Changing a nanobody against an archaeal DUF4258 protein

The target is a DUF4258 domain-containing protein from Archaea: MIINEVSIRNPIKKKLRFKHGINEEEINEVLLNNKPIFKKSRGLYLSIGFKQKYLTIIFSYDKINKMANIITAYPSSKWQINLYKEMKK

The starting binder is a nanobody, numbered sequentially along its chain: QVQLVESGGGLVQPGGSLRLSCVASGFTIRLSDMNWFRQAPGKEREFVAGVLVIFNLKYYADSVKGRFTVSRDDAKNTVYLQMNSLKPEDTGVYYCKRIDLITEETLWGQGTQVTVSS

All structures and binding changes here are computed predictions, not experimental observations.

Q: How do Phe55Tyr, Tyr59Phe, Leu101Glu and Thr103Arg together affect the binder's recognition of the target?

A: Predicted recognition suffers badly. In the starting design, Phe55 in CDR2 rests against the target's Lys39, Leu83 and Met87, and Tyr59 against its Trp79. In CDR3, the Leu101 backbone hydrogen-bonds to target Tyr74, while Thr103 grazes target Lys19. The mutant cannot be placed reliably on the target, and no single change can be blamed.

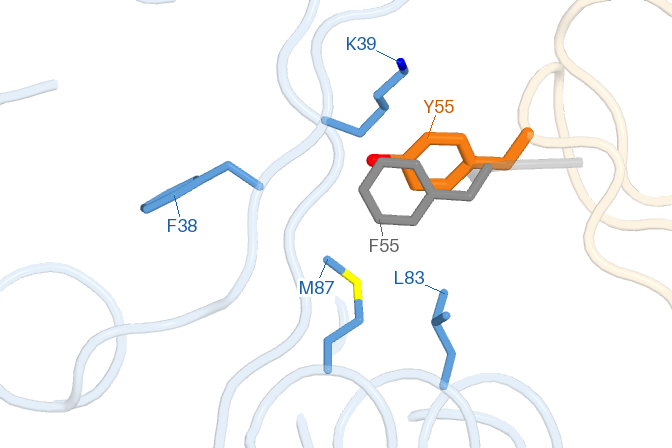
Phe55Tyr overlaid on the earlier pose near target Lys39, Leu83 and Met87, with the old side chain gray, the new one orange and target residues blue. Dashes in these pictures mark polar contacts in a single prediction; some don't hold up in repeat predictions, and the text doesn't count them.

Q: With Thr28Ser, would the binder hold the target more firmly?

A: Yes, the prediction is a firmer hold. Thr28 in CDR1 has no lasting contact, and the smaller serine only brushes target Arg42, while binder Ile54 loses target Lys39. These contacts do not explain the gain. The mutant becomes the running best.

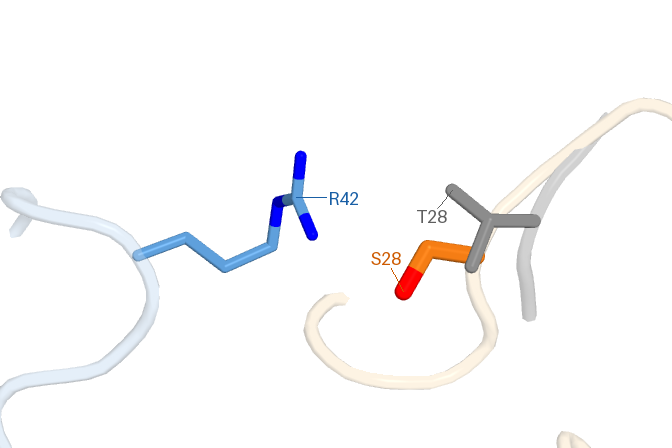
Thr28Ser beside target Arg42.

Q: Does the mutant with Phe55Val, Leu57Met, Ile102Asn and Glu104Met hold on more tightly?

A: Seemingly not; its modelled grip loosens greatly. In the running best, Leu57 joins Phe55 against target Leu83, and Ile102 meets target Ile58. Binder Glu104 forms a salt bridge to the target's Lys19, hydrogen-bonds to His20 and lies against Tyr74. The mutant has no trustworthy pose. Losing an aromatic ring, a hydrophobic side chain or a charge pair could each contribute.

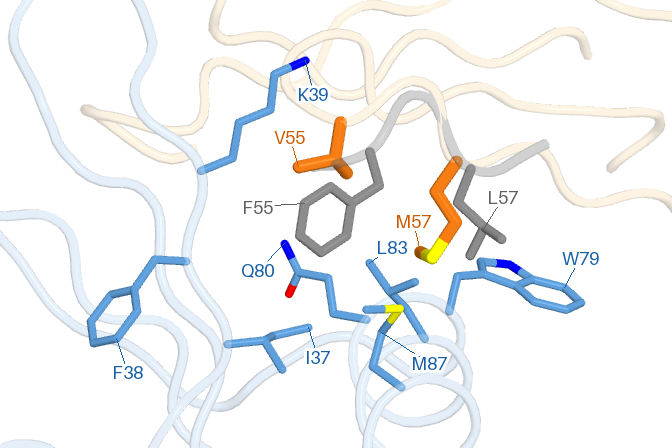
Phe55Val and Leu57Met overlaid on the earlier pose, near target Lys39, Trp79, Leu83 and Met87.

Q: Consider Leu31Asn, Leu52Val, Val53Pro and Tyr59Lys. Do they raise, lower or preserve binding?

A: They lower predicted binding. Position 31 in CDR1 loses the target's Ser41, Arg42 and Leu46. In CDR2, the shorter Val52 keeps target Trp79 but loses Gln80 and Leu83, Pro53 loses target Leu46, and Lys59 only skims Trp79. Binder Ile54 also trades target Ile48 and Leu83 for Ser41. Thinner hydrophobic packing is a plausible shared cause.

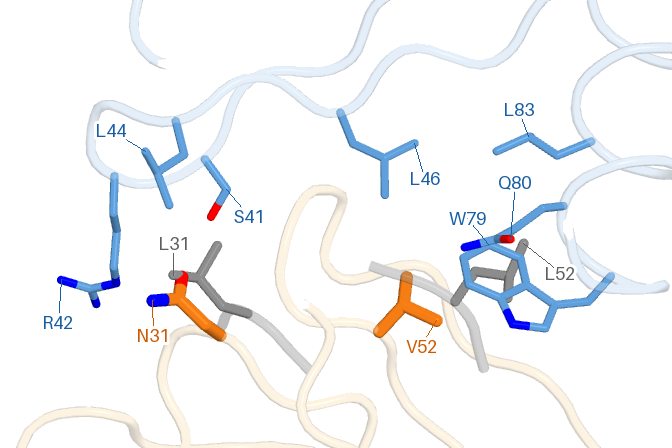
Leu31Asn and Leu52Val with target Ser41, Arg42, Leu46, Trp79, Gln80 and Leu83.

Q: Is binding impaired by Leu101Thr?

A: Yes, severely in the prediction, which no longer settles on a dependable pose. Leu101 hydrogen-bonds to target Tyr74 through its backbone, something threonine could also do. The likelier trouble is a smaller, more polar side chain close to the target's hydrophobic Leu46.

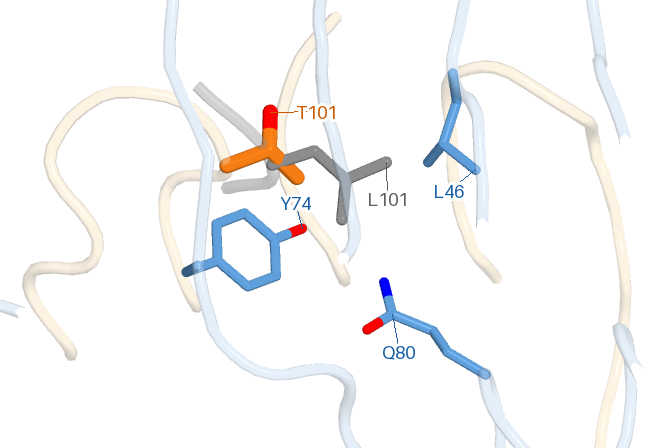
Leu101Thr near target Leu46, Tyr74 and Gln80.

Q: What does Thr103Leu do to recognition of the target?

A: Recognition is predicted to suffer. Either side chain makes only glancing contact with target Lys19. Elsewhere, binder Ser28 gains a hydrogen bond to target Arg42, and binder Glu104 gains a salt bridge to target Lys15 and a hydrogen bond to target Thr72. The contacts leave the decline unexplained.

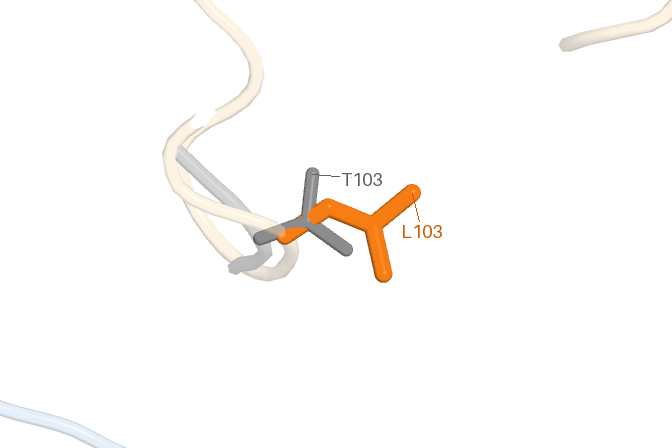
Thr103Leu, with no target residue close enough to be drawn.

Q: Had the binder carried Leu57Asp, would it hold the target more firmly?

A: No, far less firmly by the model's estimate. Leu57 in CDR2 leans on Leu83 in a target helix, and with aspartate no convincing pose emerges. A short, charged side chain probably cannot replace that greasy contact, and is costly to pull out of water.

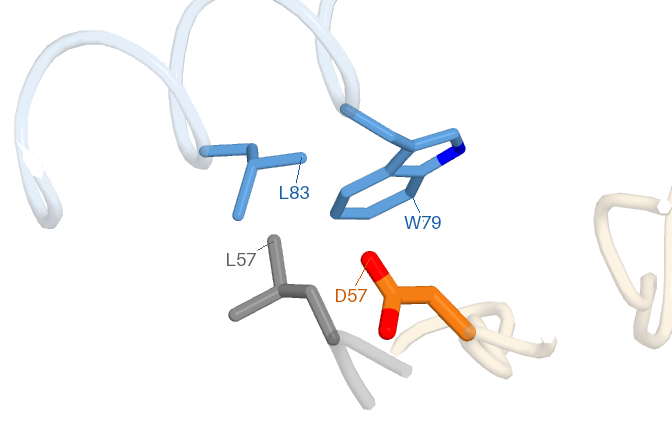
Leu57Asp near target Trp79 and Leu83.

Q: Does the Leu52Glu mutant hold on to the target more tightly?

A: Seemingly not; its predicted grip loosens sharply. Leu52 nestles against the target's Trp79, Gln80 and Leu83, whereas glutamate just grazes Gln80. Binder Val53 loses target Leu46, and Ile54 loses target Ile48 and Leu83, although Phe55 picks up Ile48. A charge on this largely hydrophobic surface appears to unsettle much of CDR2.

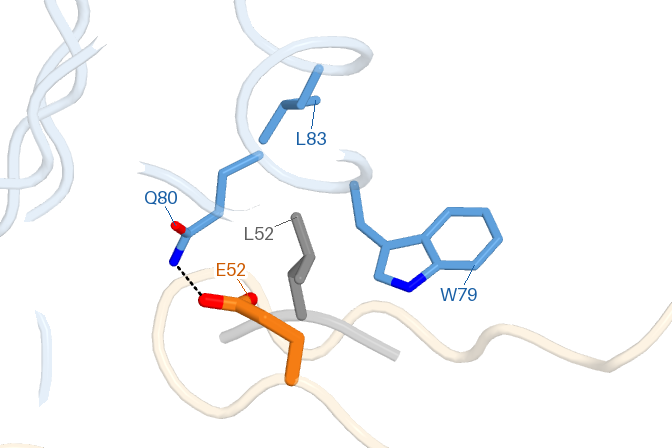
Leu52Glu with target Trp79, Gln80 and Leu83.

Q: Consider Leu101Ile. Does it raise, lower or preserve binding?

A: It raises predicted binding. Isoleucine keeps the backbone hydrogen bond to target Tyr74 and adds side-chain contact with Leu46 and Ile58 on the target's strands. Threonine shares its branching next to the backbone yet fares badly, so the gain probably needs both shape and hydrophobic bulk. This mutant is the new running best.

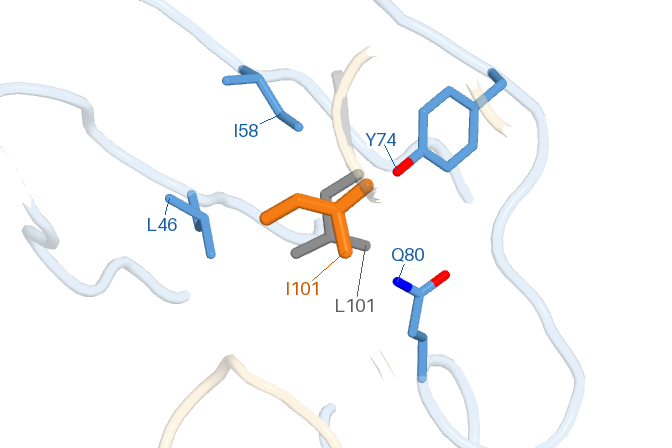
Leu101Ile with target Leu46, Ile58, Tyr74 and Gln80.

Q: Is binding impaired by Arg30Ile, Leu52Met, Ile54Leu and Leu57Ile together?

A: Not at all; predicted binding is greatly enhanced, and the pose shifts. Ile30 in CDR1 keeps contact with target Arg42 without setting one positive charge beside another. Met52 retains target Trp79 and swaps Gln80 for Leu46. Position 54 leaves the target's Leu46, Ile48 and Leu83 for Ser41, Arg42 and Leu44, with a backbone hydrogen bond to Ser41. Ile57 keeps target Leu83 and adds Trp79.

Elsewhere, binder Asp33 gains a hydrogen bond to target Trp79, and Phe55 gains target Lys40 and Ser41 while losing Met87. Binder Phe47 and Val53 lose target Trp79 and Leu46, respectively. Less repulsion and a better-seated CDR2 may both help, but the credit belongs to the set. All four changes enter the running best.

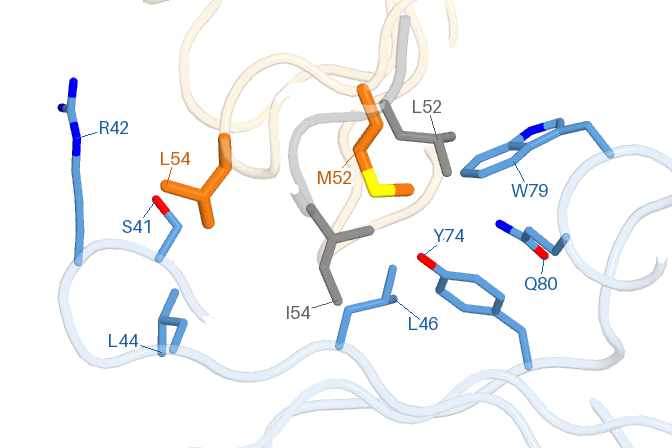
Ile54Leu and Leu52Met, with the old binder overlaid on the new pose, near target Ser41, Arg42, Leu44, Leu46 and Trp79.

Q: How does Asp33Leu affect recognition of the target?

A: Predicted recognition looks essentially the same. Asp33 in CDR1 hydrogen-bonds to target Trp79, which leucine only brushes. Binder Tyr59 also loses its hydrogen bond to Trp79, while Glu104 gains packing against target Lys19. The aspartate seems dispensable, though it stays in the running best.

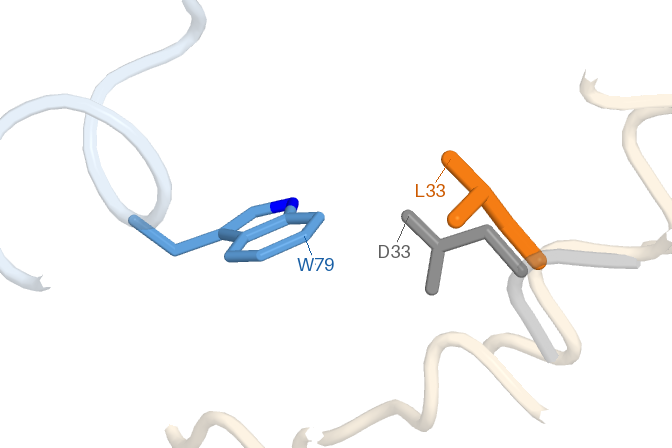
Asp33Leu beside target Trp79.

Q: With Tyr59Phe alone, would the binder hold on more firmly?

A: No, less firmly according to the prediction. The ring still lies against target Trp79, but without a hydroxyl it cannot hydrogen-bond to it. That suggests the hydroxyl is useful, although the Asp33Leu mutant loses the same bond at no clear cost, so the bond may not be the whole explanation.

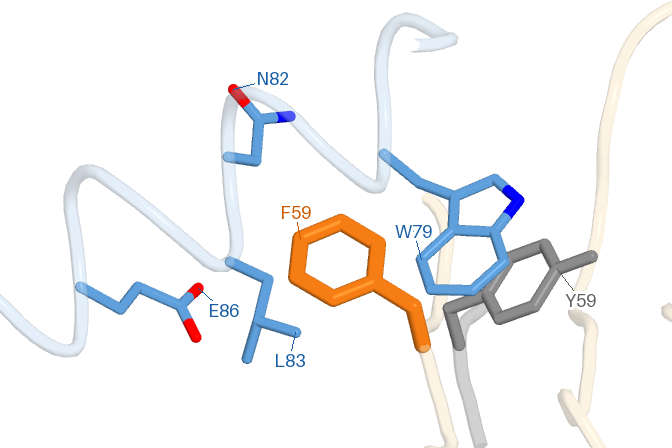
Tyr59Phe near target Trp79, Asn82, Leu83 and Glu86.

Q: Does the Ile102Val mutant hold on more tightly?

A: Seemingly not; its computed grip stays similar. Valine, a carbon shorter, loses target Ile58 but keeps target Ile71 and the backbone hydrogen bond to target Lys15. This CDR3 position appears to tolerate a slightly smaller hydrophobic residue. The running best keeps isoleucine.

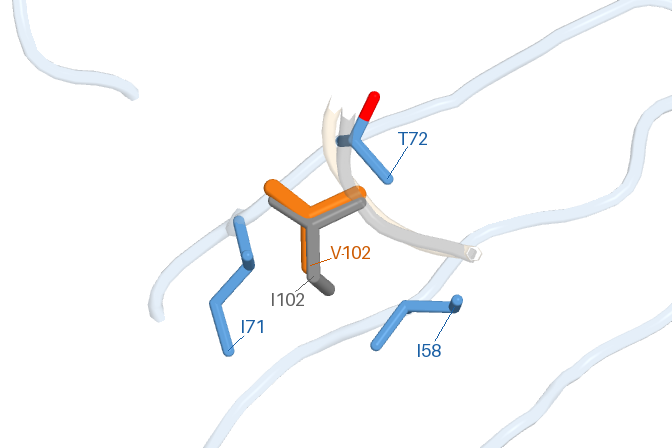
Ile102Val with target Ile58, Ile71 and Thr72.

Q: Consider Leu31Ile, Leu54Asp, Phe55Leu and Tyr59Asp. Do they raise, lower or preserve binding?

A: They lower predicted binding drastically, leaving no reliable pose. In the running best, Leu31 only grazes target Leu44, but Leu54 sits against target Ser41, Arg42 and Leu44. Phe55 spreads across the target's Lys39 to Ser41 and Leu44 to Leu46, and Tyr59 engages its Trp79. Removing aromatic rings while adding negative charges probably undermines CDR2, though this mutant cannot separate the causes.

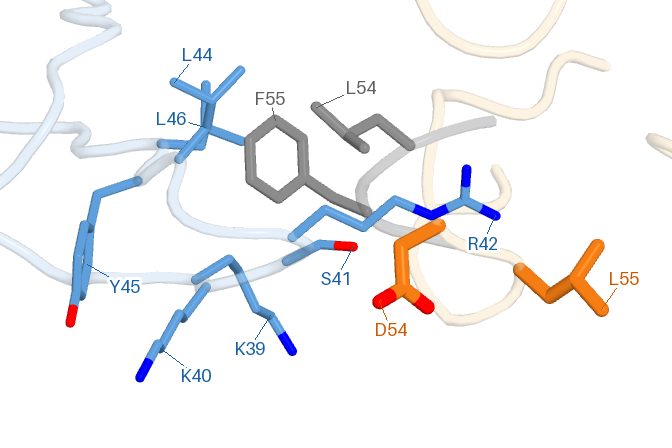
Phe55Leu and Leu54Asp overlaid on the earlier pose, near target Lys39 to Arg42 and Leu44 to Leu46.

Q: Is binding impaired by Leu54Ile?

A: No, it is predicted to be preserved. Restoring the original isoleucine loses packing against target Ser41 but keeps the backbone hydrogen bond to it, along with contact to target Arg42 and Leu44. The earlier large gain therefore seems not to depend on leucine here. Leu54 remains in the running best.

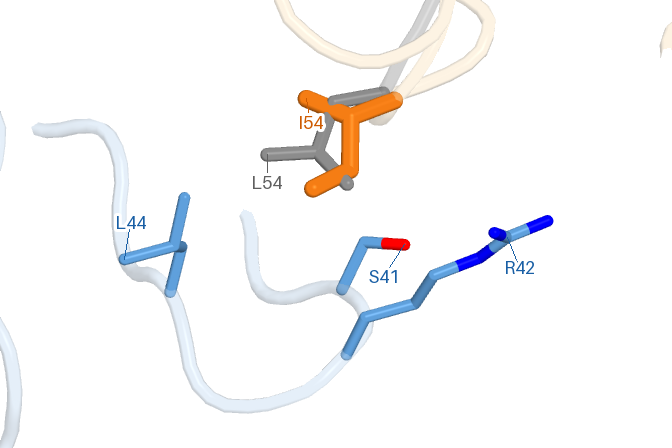
Leu54Ile with target Ser41, Arg42 and Leu44.

Q: What does Tyr59Asp alone do to recognition?

A: Predicted recognition suffers greatly. Aspartate still touches target Trp79, but the hydrogen bond is gone, and a small carboxylate replaces a broad ring. Since phenylalanine costs less, the ring probably matters, and the charge may add a penalty. This change could account for much of the decline in the combined mutant that carries it.

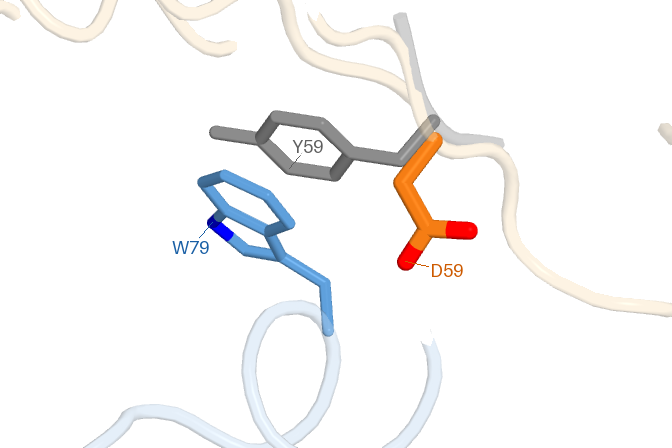
Tyr59Asp beside target Trp79.

Q: Had the binder carried Ile30Trp, would it hold the target more firmly?

A: No, about as firmly as before in the model. Tryptophan lies against target Arg42 just as isoleucine does, and its extra bulk finds no new partner. The position seems to accept uncharged side chains of quite different sizes. Ile30 stays.

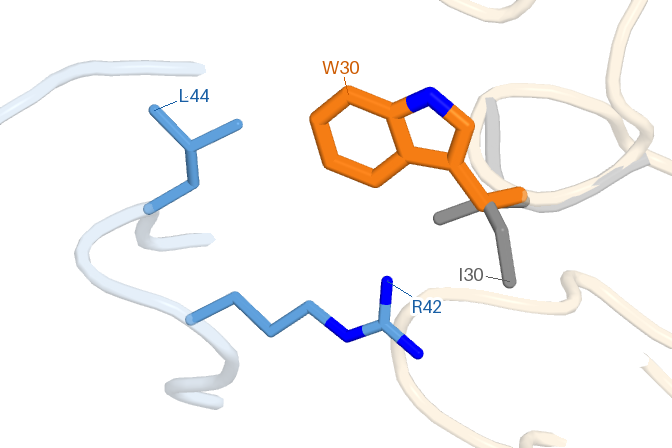
Ile30Trp near target Arg42 and Leu44.

The best design overall carries Thr28Ser, Arg30Ile, Leu52Met, Ile54Leu, Leu57Ile and Leu101Ile. It is predicted to bind far better than the starting nanobody, with a confidently modelled interface.

Its sequence is: QVQLVESGGGLVQPGGSLRLSCVASGFSIILSDMNWFRQAPGKEREFVAGVMVLFNIKYYADSVKGRFTVSRDDAKNTVYLQMNSLKPEDTGVYYCKRIDIITEETLWGQGTQVTVSS

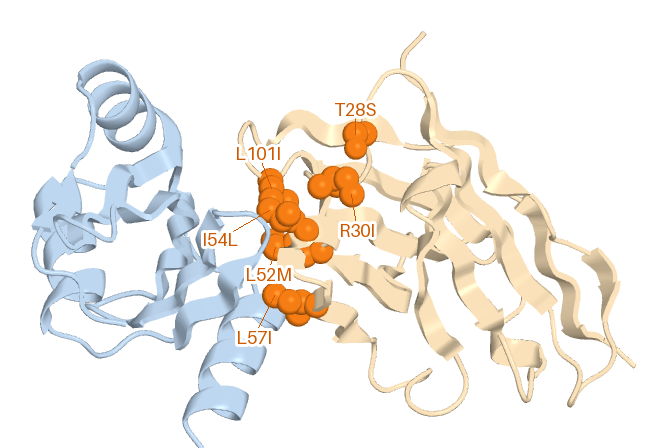
The whole final complex, with the target pale blue, the binder pale orange and side chains that differ from the start as orange spheres.

What this target wants, as far as the predictions go, is hydrophobic cover from CDR2. They favor methionine at binder position 52 and isoleucine at 57, as part of a set, against the target's Leu46, Trp79 and Leu83, and tyrosine at 59 against its Trp79. Leucine or isoleucine suits 54, whose backbone bonds to target Ser41. Phe55 covers the target strands alongside, though it is never changed on its own. Beside target Arg42, the favored design has an uncharged residue at 30 and a salt bridge from framework Asp74. Serine at 28 helps for unclear reasons.

In CDR3, the predictions favor isoleucine at 101 and isoleucine or valine at 102, facing the target's Ile58 and Ile71. Backbone hydrogen bonds from 101, 102 and 103 reach target Tyr74, Lys15 and Lys19, respectively, and binder Glu104 supplies a polar partner for target Lys19 and His20. The changes to avoid most are acidic side chains at 52, 57 or 59 and threonine at 101, with smaller predicted costs for phenylalanine at 59 and leucine at 103.